Q: Which surface of the target does this binder cover?

A: The target is an antibiotic biosynthesis monooxygenase from Bacillaceae. The binder, a nanobody, lies across a largely helical stretch of its surface and reaches onto a neighboring strand. Every effect on binding described here, like every structure, comes from computation rather than experiment.

Q: Here is the target sequence: MQLQLRLLQANEEKGGELFRSLSKVAKSSREENGCIQYVLHRSLEDEDVYVLYETWTDEEALHNHIQSAHYQTYRSEIEPIVKDRSVYKLEKLGS

And here is the starting nanobody: QVQLQESGGGLVQAGGSLRLSCAASGSNLRINAMGWYRQAPGKQREFVAISVKGKTQYAGSVKGRFTISRDNAKNTVYLQMNSLEPEDTAVYYCNVESDGDEYWGQGTQVTVSA

Predicted complex (target, then binder):
Amino acid sequence: MQLQLRLLQANEEKGGELFRSLSKVAKSSREENGCIQYVLHRSLEDEDVYVLYETWTDEEALHNHIQSAHYQTYRSEIEPIVKDRSVYKLEKLGS
Amino acid sequence: QVQLQESGGGLVQAGGSLRLSCAASGSNLRINAMGWYRQAPGKQREFVAISVKGKTQYAGSVKGRFTISRDNAKNTVYLQMNSLEPEDTAVYYCNVESDGDEYWGQGTQVTVSA
């Protein structure tokens, strides 16, 4: 199981544009065979900050997602409107 | 692991041209996107251009003057910079997305004199 957080900060006044692009890619991503979870969040502290929480069945599922037409569209659309982006690959720790 | 080799920076007079190159190497290269960013002294790093599977985007400040291109056989991205202005002076960074991970070059200095 592959878990990751994707953090994106929009350029000033581009938060709405970023939201639309993220909503579109999220909808298509949830339909992928290997997608377990794909949830879009907005920061309560900074309205220009969005977080995707993603869970994929395995590494192959994640590779297929990155090669998809909807991922490539998202990647191209957001680059002019994001200020910063980070990806954290996660391991679930025991409670 | 992906390594990036940038080249082509230097000193040029206003109105001149430069061509930057960035070659990606390493194991398991699955390059999806290649692009260029720049950082001028005292400023935040800013987007310049990106190429994603033949789709390109440019920052408004460079559109019409800069051209991004790729040689996929060599895993290399280029930035042709024409009609350079003093405001284009910055360190230029290559950025590559391979297999979902982002990699950054060390940067190459571009200086445009009046």

With each chain numbered sequentially, not by an antibody scheme, what sits where?

A: The binder's CDR1 meets target H63 and I66, and its CDR2 runs along the target from Q67 to P80. Its framework rests against target E79, while CDR3 reaches target Y71 and the basic residues R75, R85 and K89. This design is the first baseline, and any mutant predicted to bind better takes its place.

Q: In the binder's CDR3, D99 hydrogen-bonds to target H63 but lies near another negative charge, target E59. Does D99->S undermine what the baseline does well?

A: Yes, predicted binding is weaker, so D99 stays. Serine removes the repulsion and its backbone bonds to target K89, but the bond to H63 disappears. In this setting, that loss may outweigh the relief.

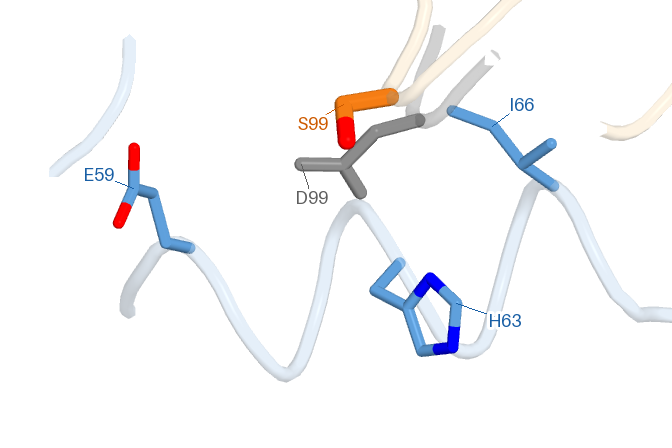
D99->S near target E59, H63 and I66, with the old side chain gray, the new one orange and target residues blue. Throughout, dashed lines are the polar contacts of just the one model drawn; the description keeps to bonds found in a majority of the models.

Q: Also in CDR3, E102 forms salt bridges with target R75 and R85. What's the binding verdict on E102->D?

A: Favorable: predicted binding is stronger, and this mutant becomes the baseline. The shorter acid bridges only to R85. Binder D99 gains a backbone hydrogen bond to target K89, while binder V52 loses contact with target S76. These trades don't clearly explain the gain.

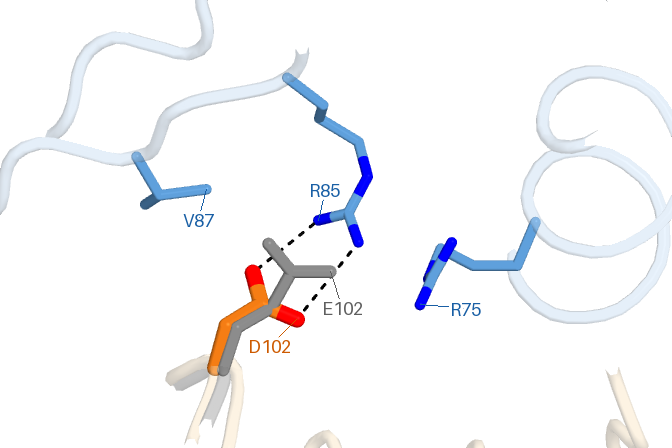
E102->D beside target R75, R85 and V87.

Q: Binder D102 now pairs with target R85. Does D102->F strengthen the hold on the target?

A: No, computed binding gets far weaker, and the mutant cannot be reliably placed on the target. Replacing an acid with a bulky, uncharged ring presumably sacrifices the attraction to arginine.

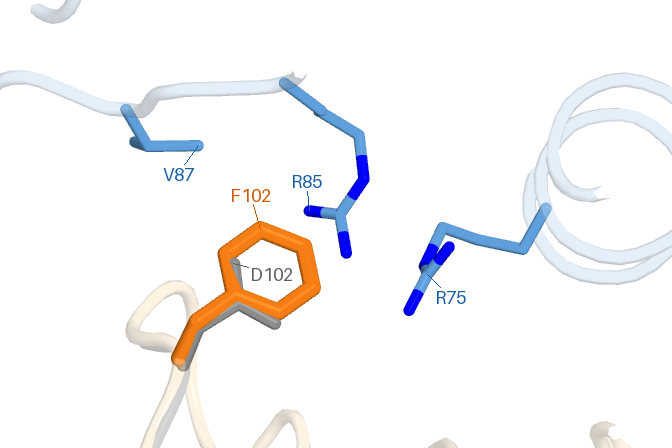
D102->F laid onto the earlier design's pose, with target R75, R85 and V87.

Q: In CDR2, K53 hydrogen-bonds to target Q67 and rests on Q72, while binder Q57 lies against target S76 and P80. In CDR3, G100 grazes target I66 and V87. Can K53->G/Q57->A/G100->S be regarded as beneficial?

A: Yes, it is predicted to be beneficial, and all three substitutions enter the baseline. G53 only brushes target Q72, A57 keeps the contact with target P80, and S100 settles against target L62. Binder N32 gains a hydrogen bond to the backbone of target I66, and binder V52 regains target S76, although binder Y37, E97 and D99 give up some contact. Smaller CDR2 side chains may let the loops seat better, but no single substitution can be credited.

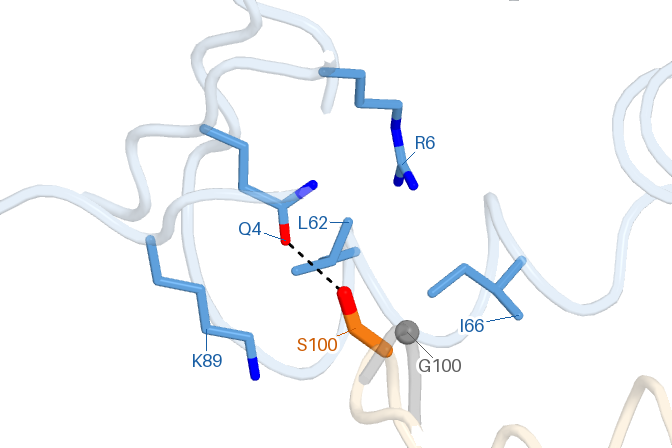
G100->S among target Q4, R6, L62, I66 and K89.

Q: In CDR1, N32 now rests on target I66 and hydrogen-bonds to its backbone and to target Q72. In CDR2, I50 and A57 touch target E79 and P80, respectively. Does binding survive N32->Q/I50->V/A57->L intact?

A: No, it is predicted to weaken sharply, and no trustworthy arrangement of the complex emerges. The longer glutamine might misplace the amide that makes N32's hydrogen bonds, though either companion substitution could be responsible.

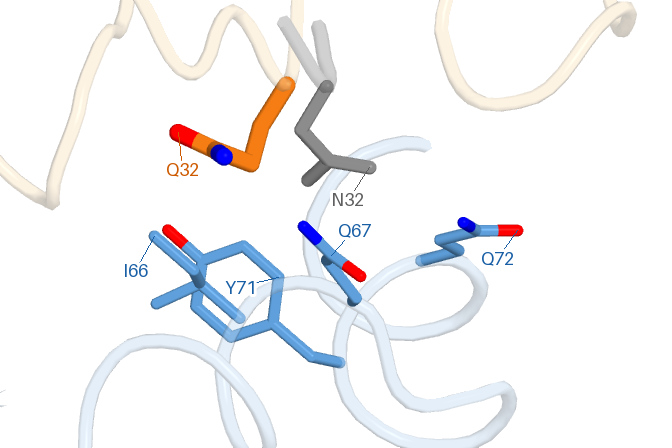
N32->Q near target I66, Q67, Y71 and Q72.

Q: CDR1's A33 skims target R75, CDR2's V52 sits against target Q72 and S76, and CDR3's S100 meets target L62. Does A33->Q/V52->N/S100->T undermine the baseline?

A: Yes, it severely undermines modelled binding, leaving the new contacts uncertain. Added bulk at 33 or 100, or a polar group replacing valine, could disturb the fit, but the effects can't be separated.

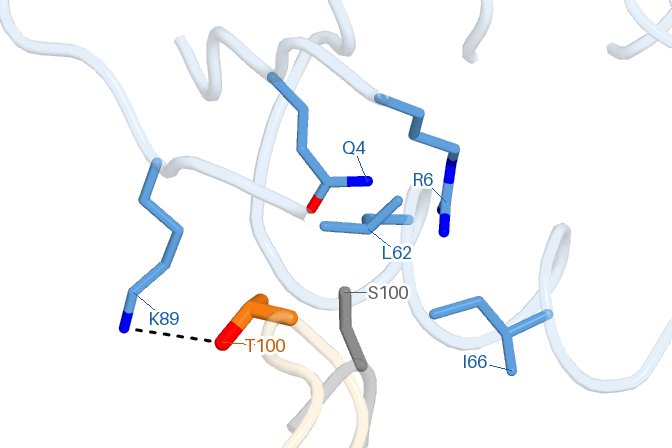
S100->T with target Q4, R6, L62, I66 and K89.

Q: Binder I31, in CDR1, lightly touches target Q67. Binder N32 bonds to target I66 and Q72, and binder G53 grazes that same Q72. What's the verdict on I31->Q/N32->M/G53->S?

A: Unfavorable: predicted binding is much weaker, with no dependable geometry to inspect. Methionine cannot reproduce asparagine's side-chain hydrogen bonds, which is one possible cause among three changes.

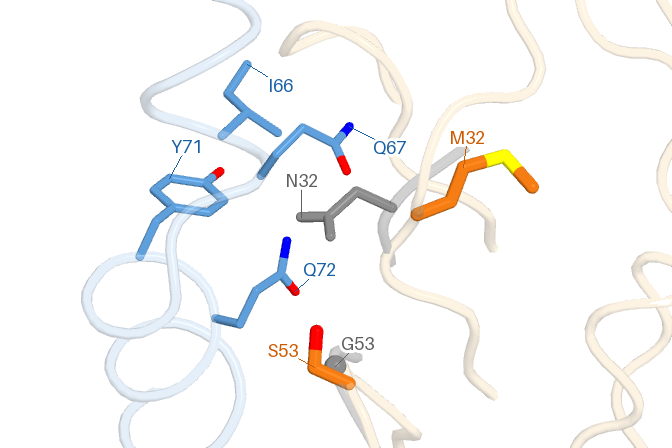
N32->M/G53->S beside target I66, Q67, Y71 and Q72.

Q: Binder I31 and CDR2's Y58 make glancing contact with target Q67 and P80, respectively, and binder S100 leans on target L62. Does I31->F/Y58->W/S100->D strengthen the binder's grip?

A: No, the expected grip is far weaker, and where the mutant sits is unclear. Larger rings or the added negative charge may be hard to accommodate. The baseline stays.

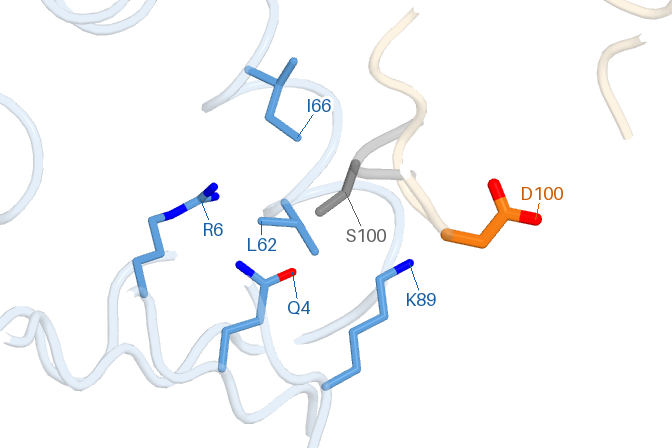
S100->D laid onto the earlier design's pose, with target Q4, R6, L62, I66 and K89.

Q: Binder D102 still forms its salt bridge with target R85. Can D102->E, a return to the starting residue, be considered beneficial?

A: Yes, the prediction improves, making this the new baseline. Glutamate keeps the bridge, and binder A57 gains contact with target S76. Since aspartate is preferred before K53->G/Q57->A/G100->S and glutamate afterward, the better length of acid seems to depend on the rest of the interface.

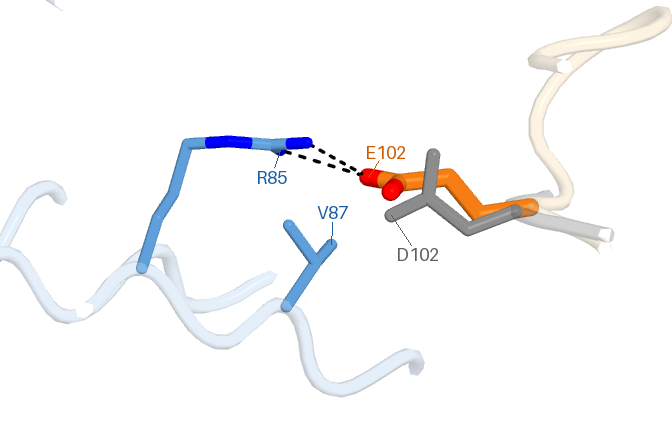
D102->E next to target R85 and V87.

Q: CDR1's R30 makes a salt bridge with target E60, and both touches and hydrogen-bonds to target H63. Binder Y58 skims target P80, and binder E102 pairs with target R85. Does binding come through R30->H/Y58->I/E102->Y intact?

A: No, it weakens in the model. H30 still touches target H63, while I58 has no lasting contact. Y102 lies on target R85 and V87 and hydrogen-bonds to target R6. Binder S100 gains a bond to target Q4, and binder N32 loses its bond to target Q72. The new contacts may not repay the lost salt bridges, though no substitution is isolated.

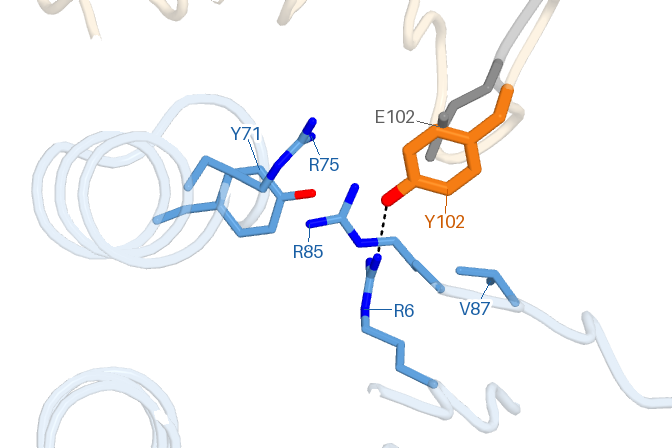
E102->Y among target R6, Y71, R75, R85 and V87.

Q: Binder A57 rests on target S76 and P80, binder Y58 brushes that proline, and binder D99 now only grazes target H63 and I66. Does A57->K/Y58->L/D99->E undermine the baseline's hold?

A: Yes, the computed hold is weaker. K57 keeps P80 but loses S76, L58 makes no steady contact, and E99 lies against H63. Binder V52 leaves target R75, and binder K55 exchanges its packing against target T73 and S76 for a hydrogen bond to T73. Looser CDR2 packing is a plausible cause.

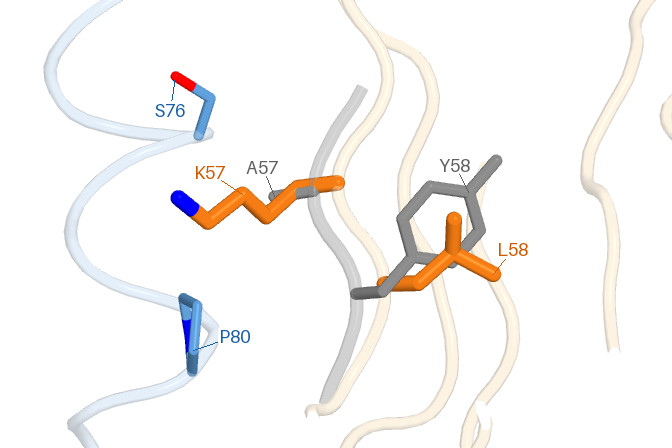
A57->K/Y58->L near target S76 and P80.

Q: In CDR3, D101 forms a salt bridge with target K89. What's the binding verdict on D101->L?

A: Unfavorable: weaker predicted binding. Leucine hardly reaches the lysine and has no charge to offer it, so the missing salt bridge is the likely reason.

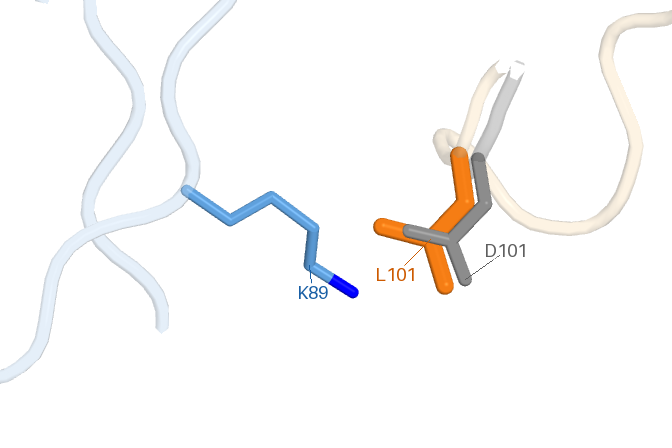
D101->L beside target K89.

Q: Binder G53 has only a faint contact with target Q72. Does G53->N strengthen binding?

A: No, modelled binding gets weaker. Asparagine both contacts and hydrogen-bonds to Q72, but binder R30 loses its hydrogen bond to target H63 and binder V52 comes off target S76. A local gain may be shifting the binder at the expense of other contacts.

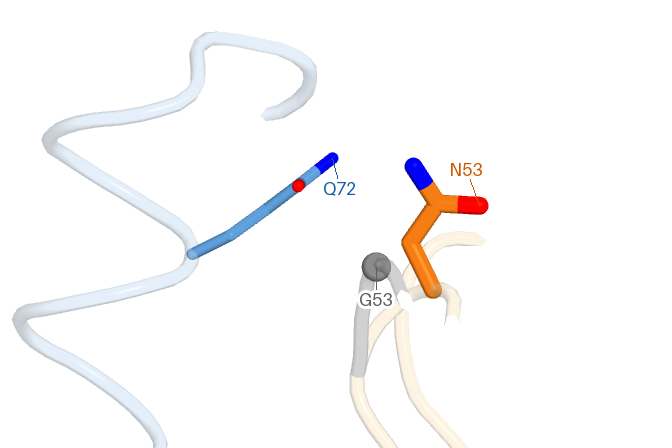
G53->N next to target Q72.

Q: Binder N32 sits on target I66, bonding to its backbone and to target Q72. Can N32->E be regarded as beneficial for engaging the target?

A: No, it is predicted to be highly detrimental. Glutamate still touches I66, but the hydrogen bonds vanish. Binder S100 loses target L62 and K89, and binder E97 loses its packing against target Y71, although binder K55 and D99 pick up contacts. Asparagine can donate a hydrogen bond to a backbone carbonyl and charged glutamate cannot, which probably matters here along with the extra length.

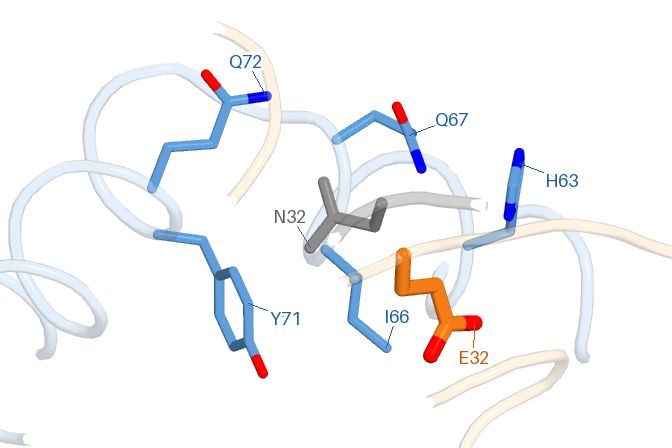
N32->E with target H63, I66, Q67, Y71 and Q72.

Q: Binder D99 only skims target H63 and I66. Does binding survive D99->F intact?

A: Yes, predicted binding is about the same, so the baseline keeps D99. Phenylalanine lies against target E59 and H63, and its backbone hydrogen-bonds to H63. There appears to be room for a ring, but no reward for it.

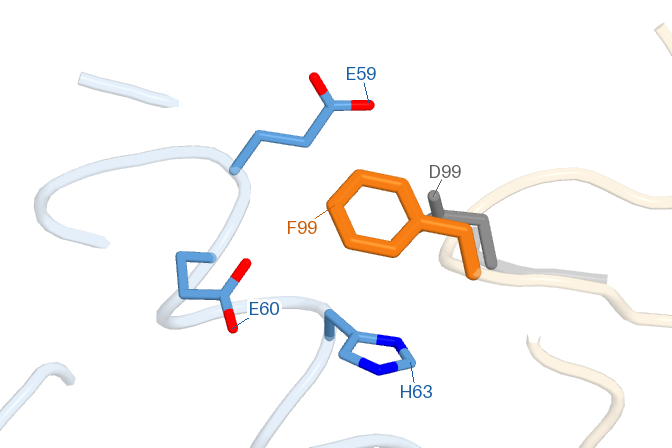
D99->F near target E59, E60 and H63.

Q: In CDR2, K55 lies along target T73 and S76. Does K55->N undermine what the baseline does well?

A: No, it keeps pace in the predictions, without replacing the baseline. Asparagine just brushes target Q72, T73 and S76, and binder R30 loses its hydrogen bond to target H63. The lysine's packing apparently contributes little.

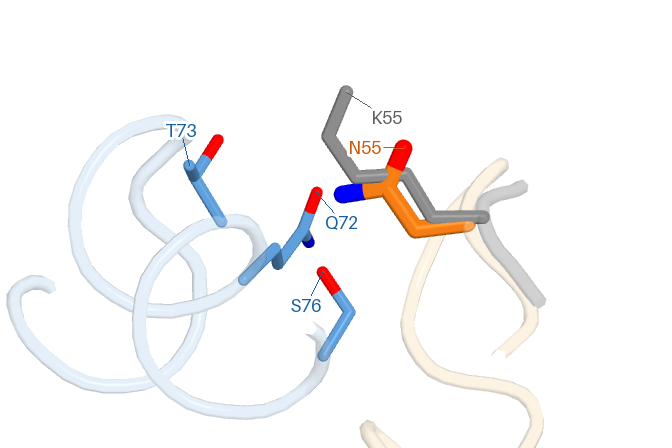
K55->N beside target Q72, T73 and S76.

Q: Binder S100 touches target L62 and hydrogen-bonds to target K89. Does S100->N strengthen the hold?

A: No, computed binding stays roughly where it is, and serine remains. Asparagine contacts target L62, I66 and K89, hydrogen-bonds to target Q4, and bonds to K89 through its backbone. Binder N32 loses its bond to target Q72, which may offset those gains.

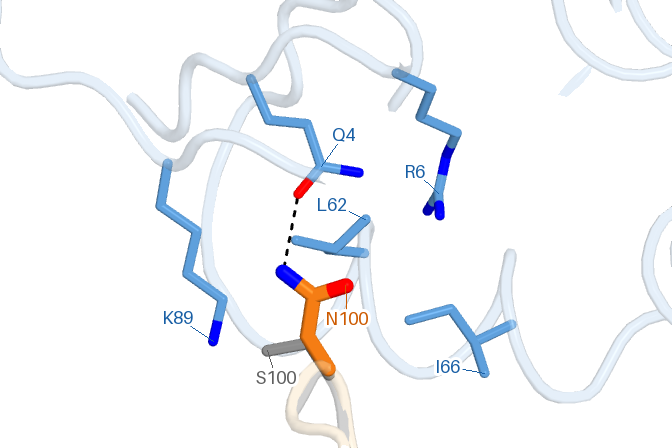
S100->N among target Q4, R6, L62, I66 and K89.

Q: Which design is best overall?

A: The predictions favor this sequence: QVQLQESGGGLVQAGGSLRLSCAASGSNLRINAMGWYRQAPGKQREFVAISVGGKTAYAGSVKGRFTISRDNAKNTVYLQMNSLEPEDTAVYYCNVESDSDEYWGQGTQVTVSA

It carries K53->G/Q57->A/G100->S, with position 102 back at glutamate. Its modelled interface is confident, and it is predicted to bind far better than the starting nanobody.

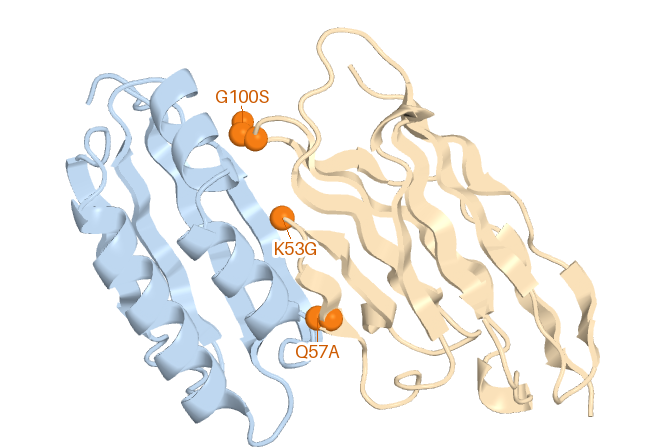
The whole final complex, with the target pale blue, the binder pale orange and the side chains that differ from the start as orange spheres.

Q: So what does this target want from a binder?

A: The predictions favor CDR3 acids facing the target's basic residues: D101 for target K89, and an acid at 102 for target R85, its best length depending on context. In CDR1 they favor N32, a short amide able to bond to target Q72 and the backbone of target I66. They also favor small residues at binder positions 53, 57 and 100 as a set, although 100 accepts asparagine.

The modelled interface further pairs binder R30 with target E60 and H63, and binder E97 with target Y71 and R75. Binder Y37, F47, I50 and V52 cover the target between Q72 and P80. None of these is substituted alone, so their importance is inferred mainly from contacts. Binder positions 55 and 99 allow some freedom, tolerating asparagine and phenylalanine respectively, though serine at 99 hurts the starting design.

The predictions argue against hydrophobic replacements for the binder's acids at 101 and 102, glutamate at 32 and asparagine at 53. Extra contacts at one position are not enough, since they can come at the cost of contacts elsewhere.